User: How can a small protein grip a surface where exposed strands, hydrophobic patches and acidic side chains lie close together? The target is an exonuclease domain-containing protein from Actinomycetes, and the starting design is a 77-residue minibinder.

Target: MADQNAPWTAFRYAVADVEGNGQRPPDLVELAIVLIDDGVIGAPLTWLVKPPSPITPLARRIHGISNEQVASAPPAAEYAAEIGAILEDTIFVAHNAHVDLGVLTRELRGFQPAIVIDTLKLARHRLPGRSSYKLSLLAEELKLATDMPAGSKPHRAAYDALACARLLAHLADGAELADLLNDAKTTSCEGSPDDAAPTLF

Starting binder: MSLEDAIEAYNLTRRREGGRRRARVYIRTYRPEDAEPLARELLRANGVDPSEIESIEVSDSFGGPLSFMSIFEVVLR

Folding the sequences together gives this model.
């Protein structure tokens, strides 16, 4: 475990966000991965997926993806090997990570990240006393949504994954990986339901 | 072939492994054979002079109905 006492920038991270079809449980519609390596945040990689059940009107209103847009997209299983290769040797990161983990575990054969950082929990620990830890509000307050790719918008996977990656880098400044793992282990129920609201589910 | 022919975003990472600088390039194209020229263009666009590239090799390539994802391992001088 000597590696975990290294600066956080010595490790590779895959920051993910998912959008679902609004079913219960939700099926994958869109995935974005933003890689962080040597502390450098990369451009989003995205996948559009045809879910086995239609996108509900409520889900569409949140993320803007229609059933027509995904009609010719591959199902999630066709991407499993590609996504697995991209995730190799990465620390999995997501905001309110149990949501993303749930979808990806069900949809992607062999998806089982060894190390997970939940930026919601990390933010609660490192930025105490806020009224909300929603990603959109943290990104606005900390000015993490500047220079977003043209045409991107909140509640799309690429936008939210990039905002989450920037949040991680902000929270992790000057830290070792071990510190991030300890600070993200806070299992408090002190946050409001709004803090934990999934991106679309 | 230009970067606008790539369908999706890409990533360039740099770190030392075994005493050498390395980069990894993720690029999506309509055809897998278009990927290496675009990866070289991406490296140049990100400040990597072509003379710095000791080797560039595809480590993985994944085909789908719409496109191919290619992953290149790059060794820099």

Expert: It has to cover nonpolar surface while giving nearby backbone groups and charges suitable partners, since burying them unpaired is costly. All structures here are models, so every effect on binding is a prediction rather than a measurement. Each trial alters the running best and is compared with it.

User: What does Y26H do, in the binder's second strand?

Expert: It is predicted to weaken binding. The tyrosine lies against target L35 and I86 and hydrogen-bonds to target R12. With histidine, no reliable complex emerges, perhaps because the smaller, more polar ring cannot serve both roles. Y26 stays.

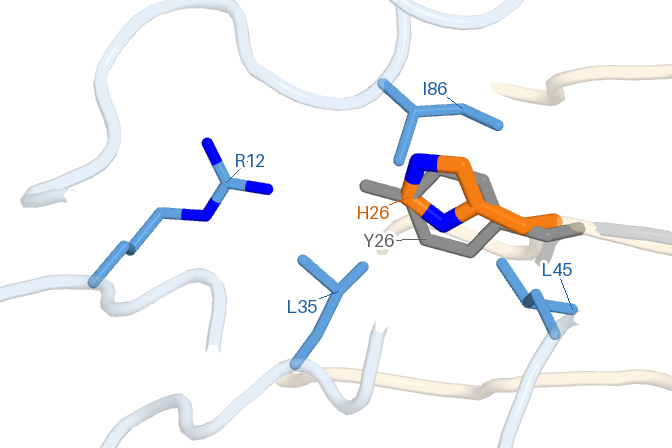
Y26H near target R12, L35, L45 and I86, with the old side chain gray, the new one orange and target residues blue. Dashes in these pictures mark polar contacts in a single prediction; the text follows the consensus of the predictions, so the two can differ.

User: And L42A, in the binder's first helix?

Expert: Predicted binding is essentially unchanged. Neither leucine nor alanine makes lasting contact with the target, and the change is not kept.

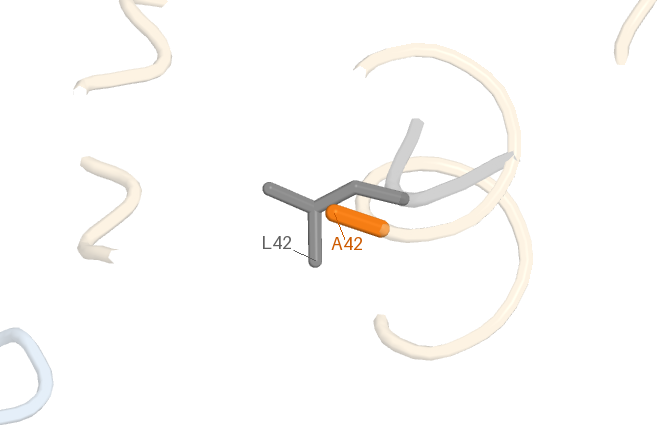
L42A, with no target residue close enough to draw.

User: How does N11I, in the first strand, fare?

Expert: Predicted affinity is lower. The asparagine rests against target L35, seemingly an inviting neighbor for isoleucine, yet the variant cannot be placed with confidence. The contacts do not explain why, and N11 remains.

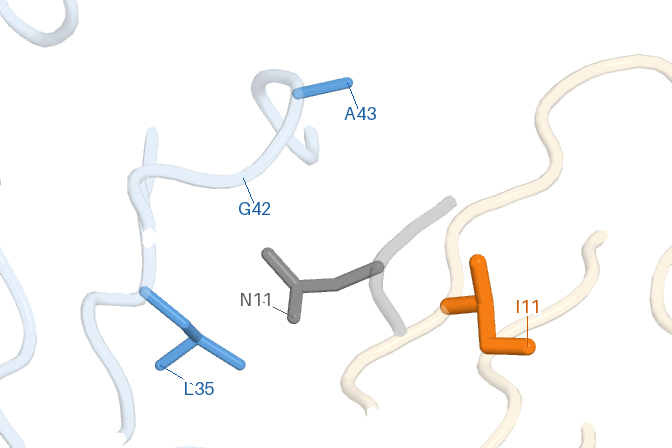
N11I beside target L35, G42 and A43.

User: What about S59R, in the third strand?

Expert: It is expected to enhance affinity. Serine has no stable partner, whereas the long, positive arginine reaches target E88 and forms a salt bridge, the likely source of the gain. This becomes the running best.

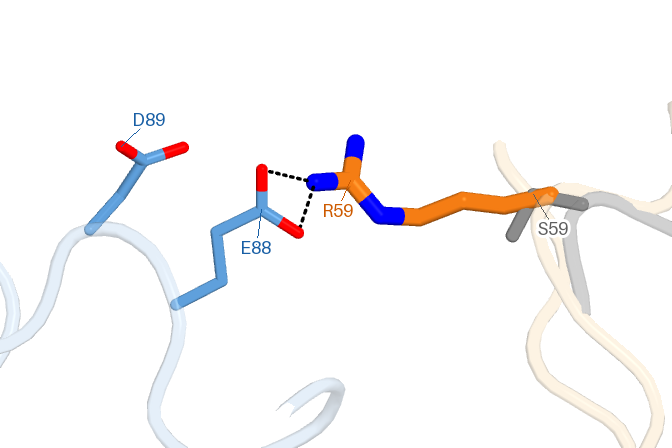
S59R with target E88 and D89.

User: What happens with T13K, in the first strand?

Expert: Predicted binding is greatly reduced. In the running best, the threonine only grazes target D37 and D38. Lysine might seem suited to those acids, but no dependable binding mode appears. Repulsion from nearby target R12 is one possible reason. The change is dropped.

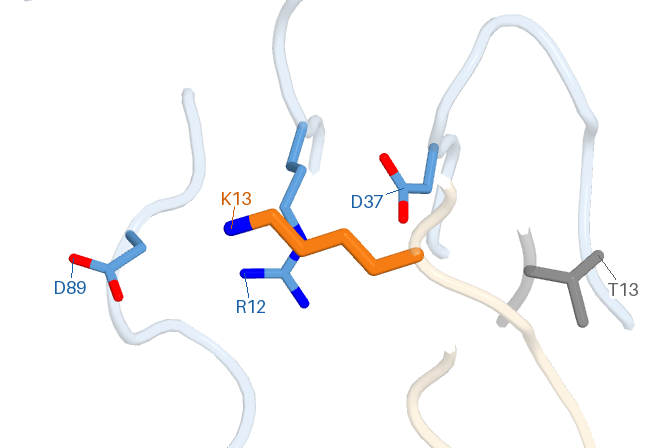
T13K, laid onto the earlier design's pose, with target R12, D37 and D89.

User: And Y10I, on the same strand?

Expert: It is inferior by the score. The tyrosine covers target L35 and G42 and hydrogen-bonds to the L35 backbone, while isoleucine merely brushes G42. The binder shifts, making new contacts through its A9 and N11 but losing the hydrogen bonds from its E8 to target T46. The tyrosine seems to hold this strand in position, and it stays.

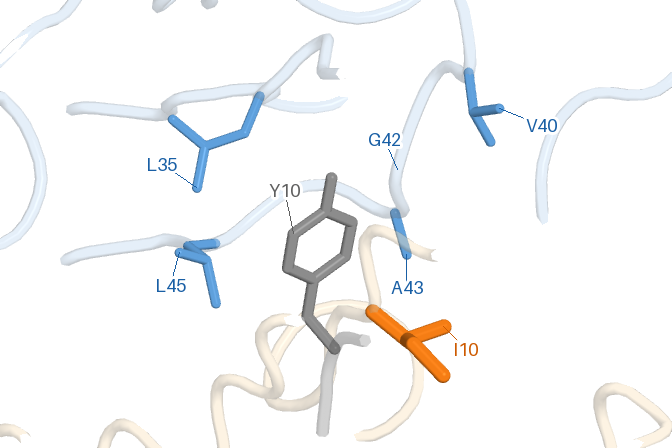
Y10I among target L35, V40, G42, A43 and L45.

User: What comes of N11L+S61T+G63P+P65Y?

Expert: Predicted affinity is much higher, and this becomes the running best. In a binder loop, P65 touches only target P74; tyrosine there spreads across target L48, S72, A73 and P74 and hydrogen-bonds to the backbone of target Q69. Binder positions 11, 61 and 63 have no lasting contacts before or after. Elsewhere, the binder's L12 meets target R12 and its T13 backbone bonds to target D37, while its R15 loses a salt bridge to D37. Y65 is a plausible contributor, but the trial does not isolate it.

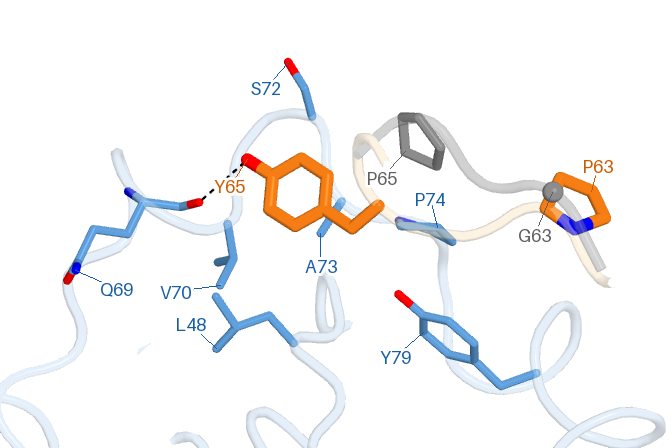
P65Y and G63P, with the old binder laid onto the new pose, near target L48, Q69, V70, S72, A73, P74 and Y79.

User: How about R14D+F62H+Y65N?

Expert: The set is predicted to weaken binding sharply, and no credible complex forms. Aspartate could relieve the repulsion between binder R14 and target R12. However, binder F62, which lies on target A81, E82 and A85, and binder Y65 both become smaller and more polar. Lost nonpolar coverage probably outweighs any relief. None is kept.

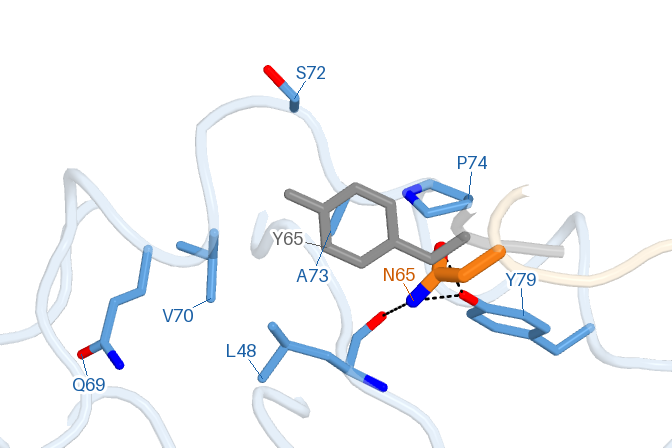
Y65N near target L48, Q69, V70, S72, A73, P74 and Y79.

User: What does L12Q+R16F+R28K+R59W give?

Expert: It is far inferior by the score. Lysine at binder position 28 keeps arginine's hydrogen bond to the target T46 backbone but loses the salt bridge to target E82. Tryptophan at 59 trades the bridge to target E88 for contact with target A85, which binder F62 no longer touches. Binder Q12 loses contact with target D37, and position 16 stays unengaged. The missing charge pairs are a likely cause, and the running best stands.

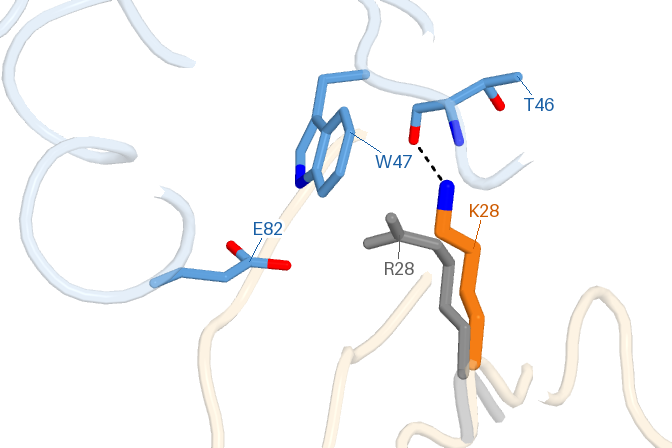
R28K with target T46, W47 and E82.

User: And E4A, near the binder's N-terminus?

Expert: Predicted affinity is about the same. Neither side chain engages the target consistently, so this charge appears to matter little. E4 is retained.

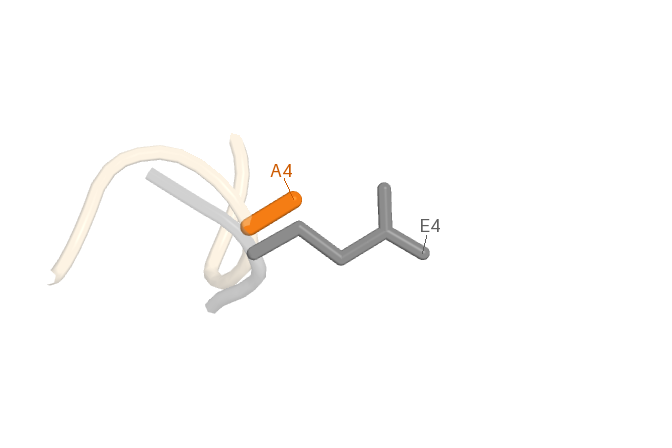
E4A, with no target residue near enough to show.

User: Where does L12Y+R16K+G64N lead?

Expert: It is expected to reduce affinity. Binder Y12 touches target R12 and D37 as leucine does, and position 16 remains free. Binder N64 contacts target Y79 and hydrogen-bonds to target E82, where glycine only skims the surface. Binder Y10 and Y26 also gain hydrogen bonds, but the binder's T13 backbone loses its bond to target D37, and its R24 nears the like-charged target R12. Added contacts need not mean a better fit, and the set is discarded.

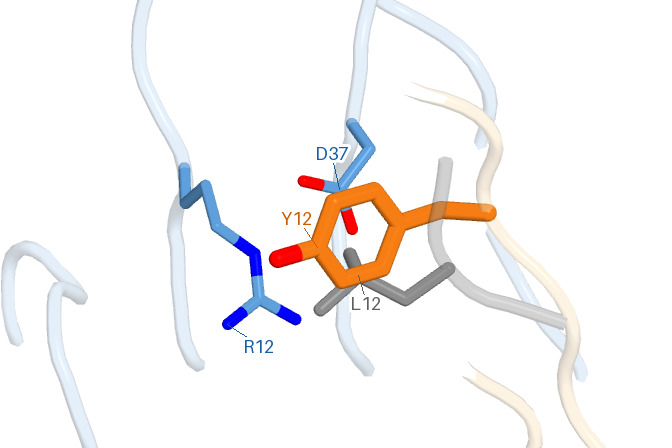
L12Y beside target R12 and D37.

User: What about T13S+R59E+T61V+Y65P?

Expert: Predicted affinity is much lower, with no trustworthy placement of the binder. R59E puts an acid where arginine pairs with target E88, and Y65P removes the ring spanning target L48 and P74; either could be costly. Binder T13 hydrogen-bonds to target D37 and T61 has no regular partner, but the effects of replacing them cannot be separated out. Nothing carries forward.

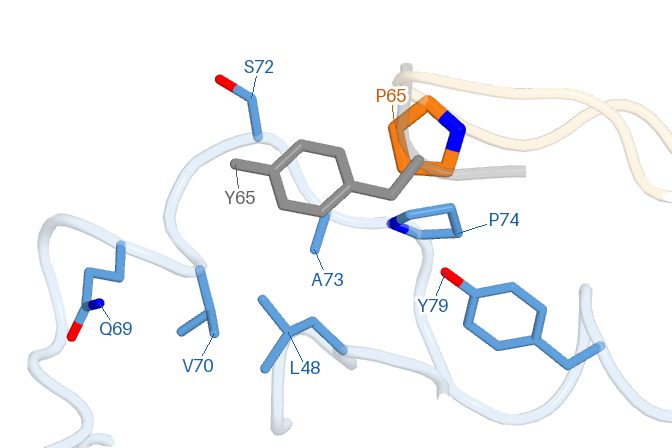
Y65P, laid onto the earlier design's pose, near target L48, Q69, V70, S72, A73, P74 and Y79.

User: How does E8M+L12I+Y65E turn out?

Expert: Predicted binding is heavily reduced. Binder E8 lies along target L45 and T46, hydrogen-bonding to the backbone and side chain of T46. Methionine cannot reproduce that and only grazes target P44. Binder I12 hardly reaches target D37, and E65 makes only glancing contact with target S72 and E78. The binder shifts, and its R28 also lets go of the T46 backbone. Separate anchors seem to loosen together, and the set is dropped.

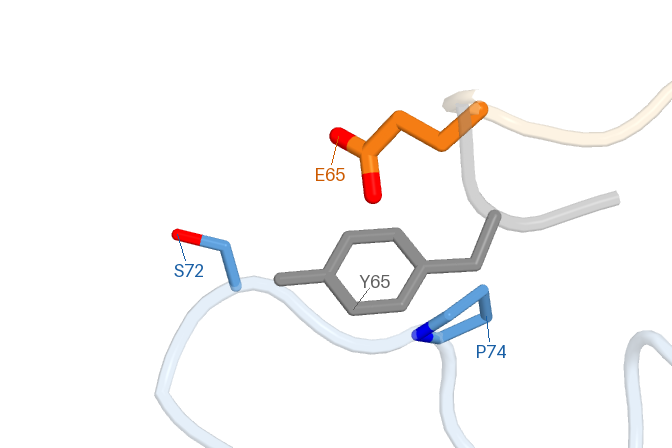
Y65E, with the old binder laid onto the new pose, near target S72 and P74.

User: And E8T+R14K+Y26E+M69T?

Expert: This is far inferior by the score and yields no reliable complex. Threonine may be too short at binder position 8 to reach target T46, and Y26E puts a charge against hydrophobic target L35 and I86. M69T shortens a side chain resting on target E82, while R14K keeps a positive charge where arginine sits near target R12. The blame cannot be divided, and none is kept.

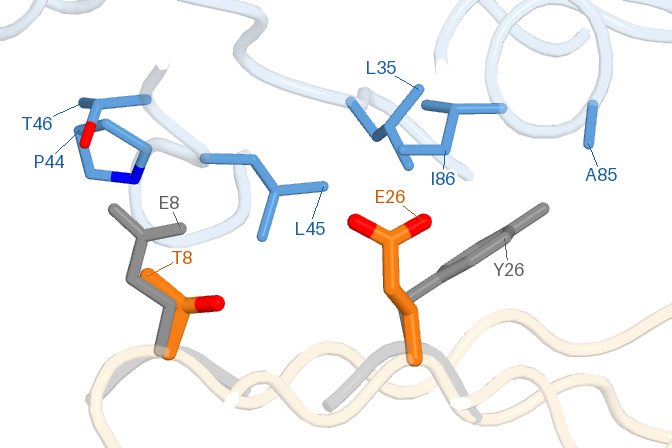
E8T and Y26E, laid onto the earlier design's pose, with target L35, P44, L45, T46, A85 and I86.

User: What is the result of E8L+L12H+R14A+R16Q?

Expert: It is expected to reduce affinity greatly. Binder L8 still touches target L45 but cannot hydrogen-bond to T46, and binder R28 and Y65 lose their bonds to the target backbone. There are gains: binder H12 bonds to target R12, A14 removes a repulsion, and Y10 and R24 find new polar partners. Position 16 stays unengaged. These gains apparently cannot replace the lost anchoring, so the running best holds.

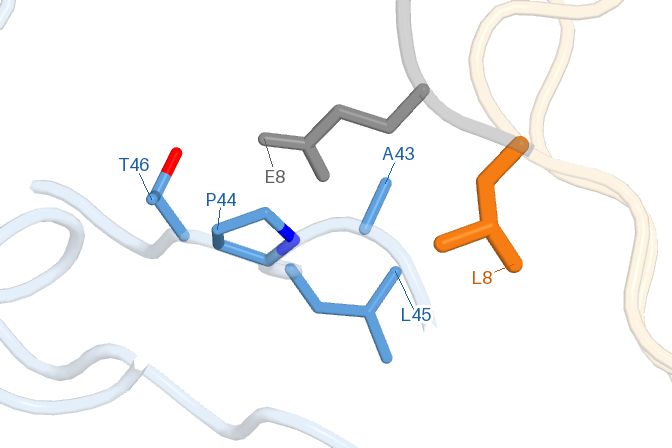
E8L with target A43, P44, L45 and T46.

User: What does L12A+T13Y+Y30R do?

Expert: Predicted binding is improved, making this the running best. Binder A12 keeps contact with target D37 but no longer meets target R12. Binder Y13 gives up threonine's hydrogen bonds to D37 and only brushes target D38, and position 30 has no lasting contact either way. Meanwhile, binder Y10 gains hydrogen bonds to the backbone and side chain of D37, although binder R24 approaches target R12. The strand may settle more favorably, but no single change can take the credit.

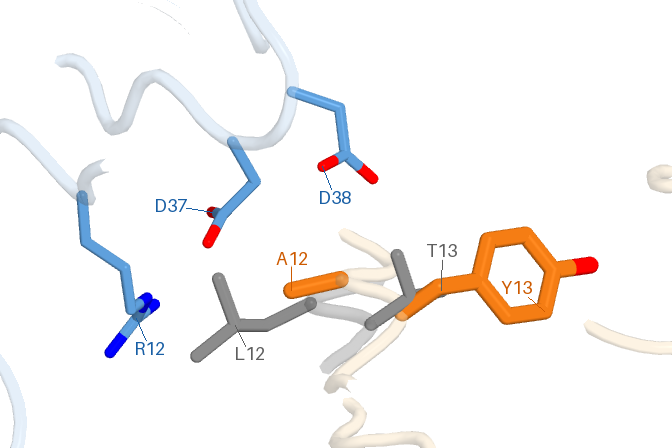
L12A and T13Y near target R12, D37 and D38.

User: How about Y10S+R28A+D60M+Y65G?

Expert: Predicted affinity falls steeply, and the binder finds no convincing position. The set removes the binder's Y10 ring from target L35 and G42, its R28 links to target T46 and E82, and its Y65 ring from around target P74. Binder D60 only skims target A85, so the truncations are the likelier cause. The set is discarded.

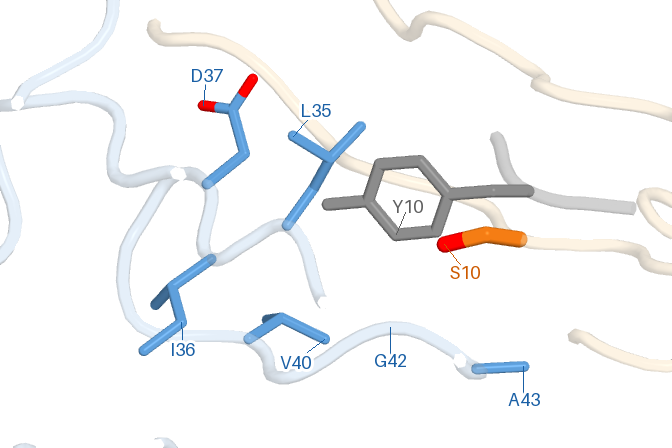
Y10S among target L35, I36, D37, V40, G42 and A43.

User: And E8Q+G64S+Y65F?

Expert: These changes are predicted to weaken binding. Binder Q8 preserves the hydrogen bonds to target T46 but lacks the charge and some of the contact. Binder S64 adds a hydrogen bond to target E82. Binder F65 covers the same patch as tyrosine but, lacking the hydroxyl, loses the bond to the target Q69 backbone. That loss may matter, though it is not isolated. None is kept.

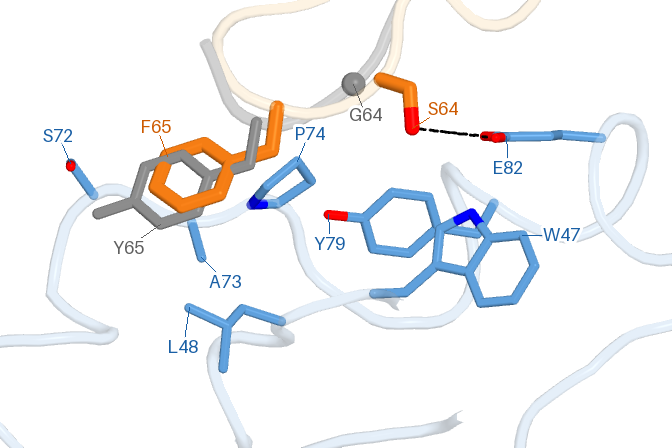
Y65F and G64S with target W47, L48, S72, A73, P74, Y79 and E82.

User: Which design is best overall?

Expert: The one carrying N11L+L12A+T13Y+Y30R+S59R+S61T+G63P+P65Y. Its predicted affinity is far higher than the starting design's, and its interface is modeled with confidence.

Best design: MSLEDAIEAYLAYRRREGGRRRARVYIRTRRPEDAEPLARELLRANGVDPSEIESIEVRDTFPGYLSFMSIFEVVLR

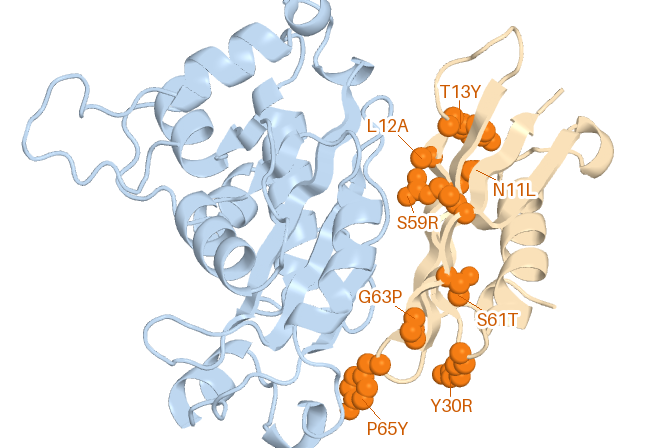
The whole final complex, with the target pale blue, the binder pale orange and side chains that differ from the start as orange spheres.

User: What does this target want from a binder?

Expert: The predictions favor tyrosines that cover nonpolar surface while hydrogen-bonding at its edge: binder Y10 on target L35 and G42, bonding to D37; binder Y26 on target L35 and I86, bonding to R12; and binder Y65 across target L48 and P74, bonding to the Q69 backbone. They favor a long polar side chain such as glutamate at binder position 8 for target T46, and arginines at binder positions 28 and 59 for target E82 and E88. Binder F62, M69 and I71 add nonpolar coverage of the target helix from A81 to I86.

Single changes support Y10, Y26 and R59 directly, while the rest is inferred from combined changes and modeled contacts. The predictions argue against shrinking the aromatic anchors, making position 8 hydrophobic, removing the arginines that pair with the target's acids, or placing lysine at position 13.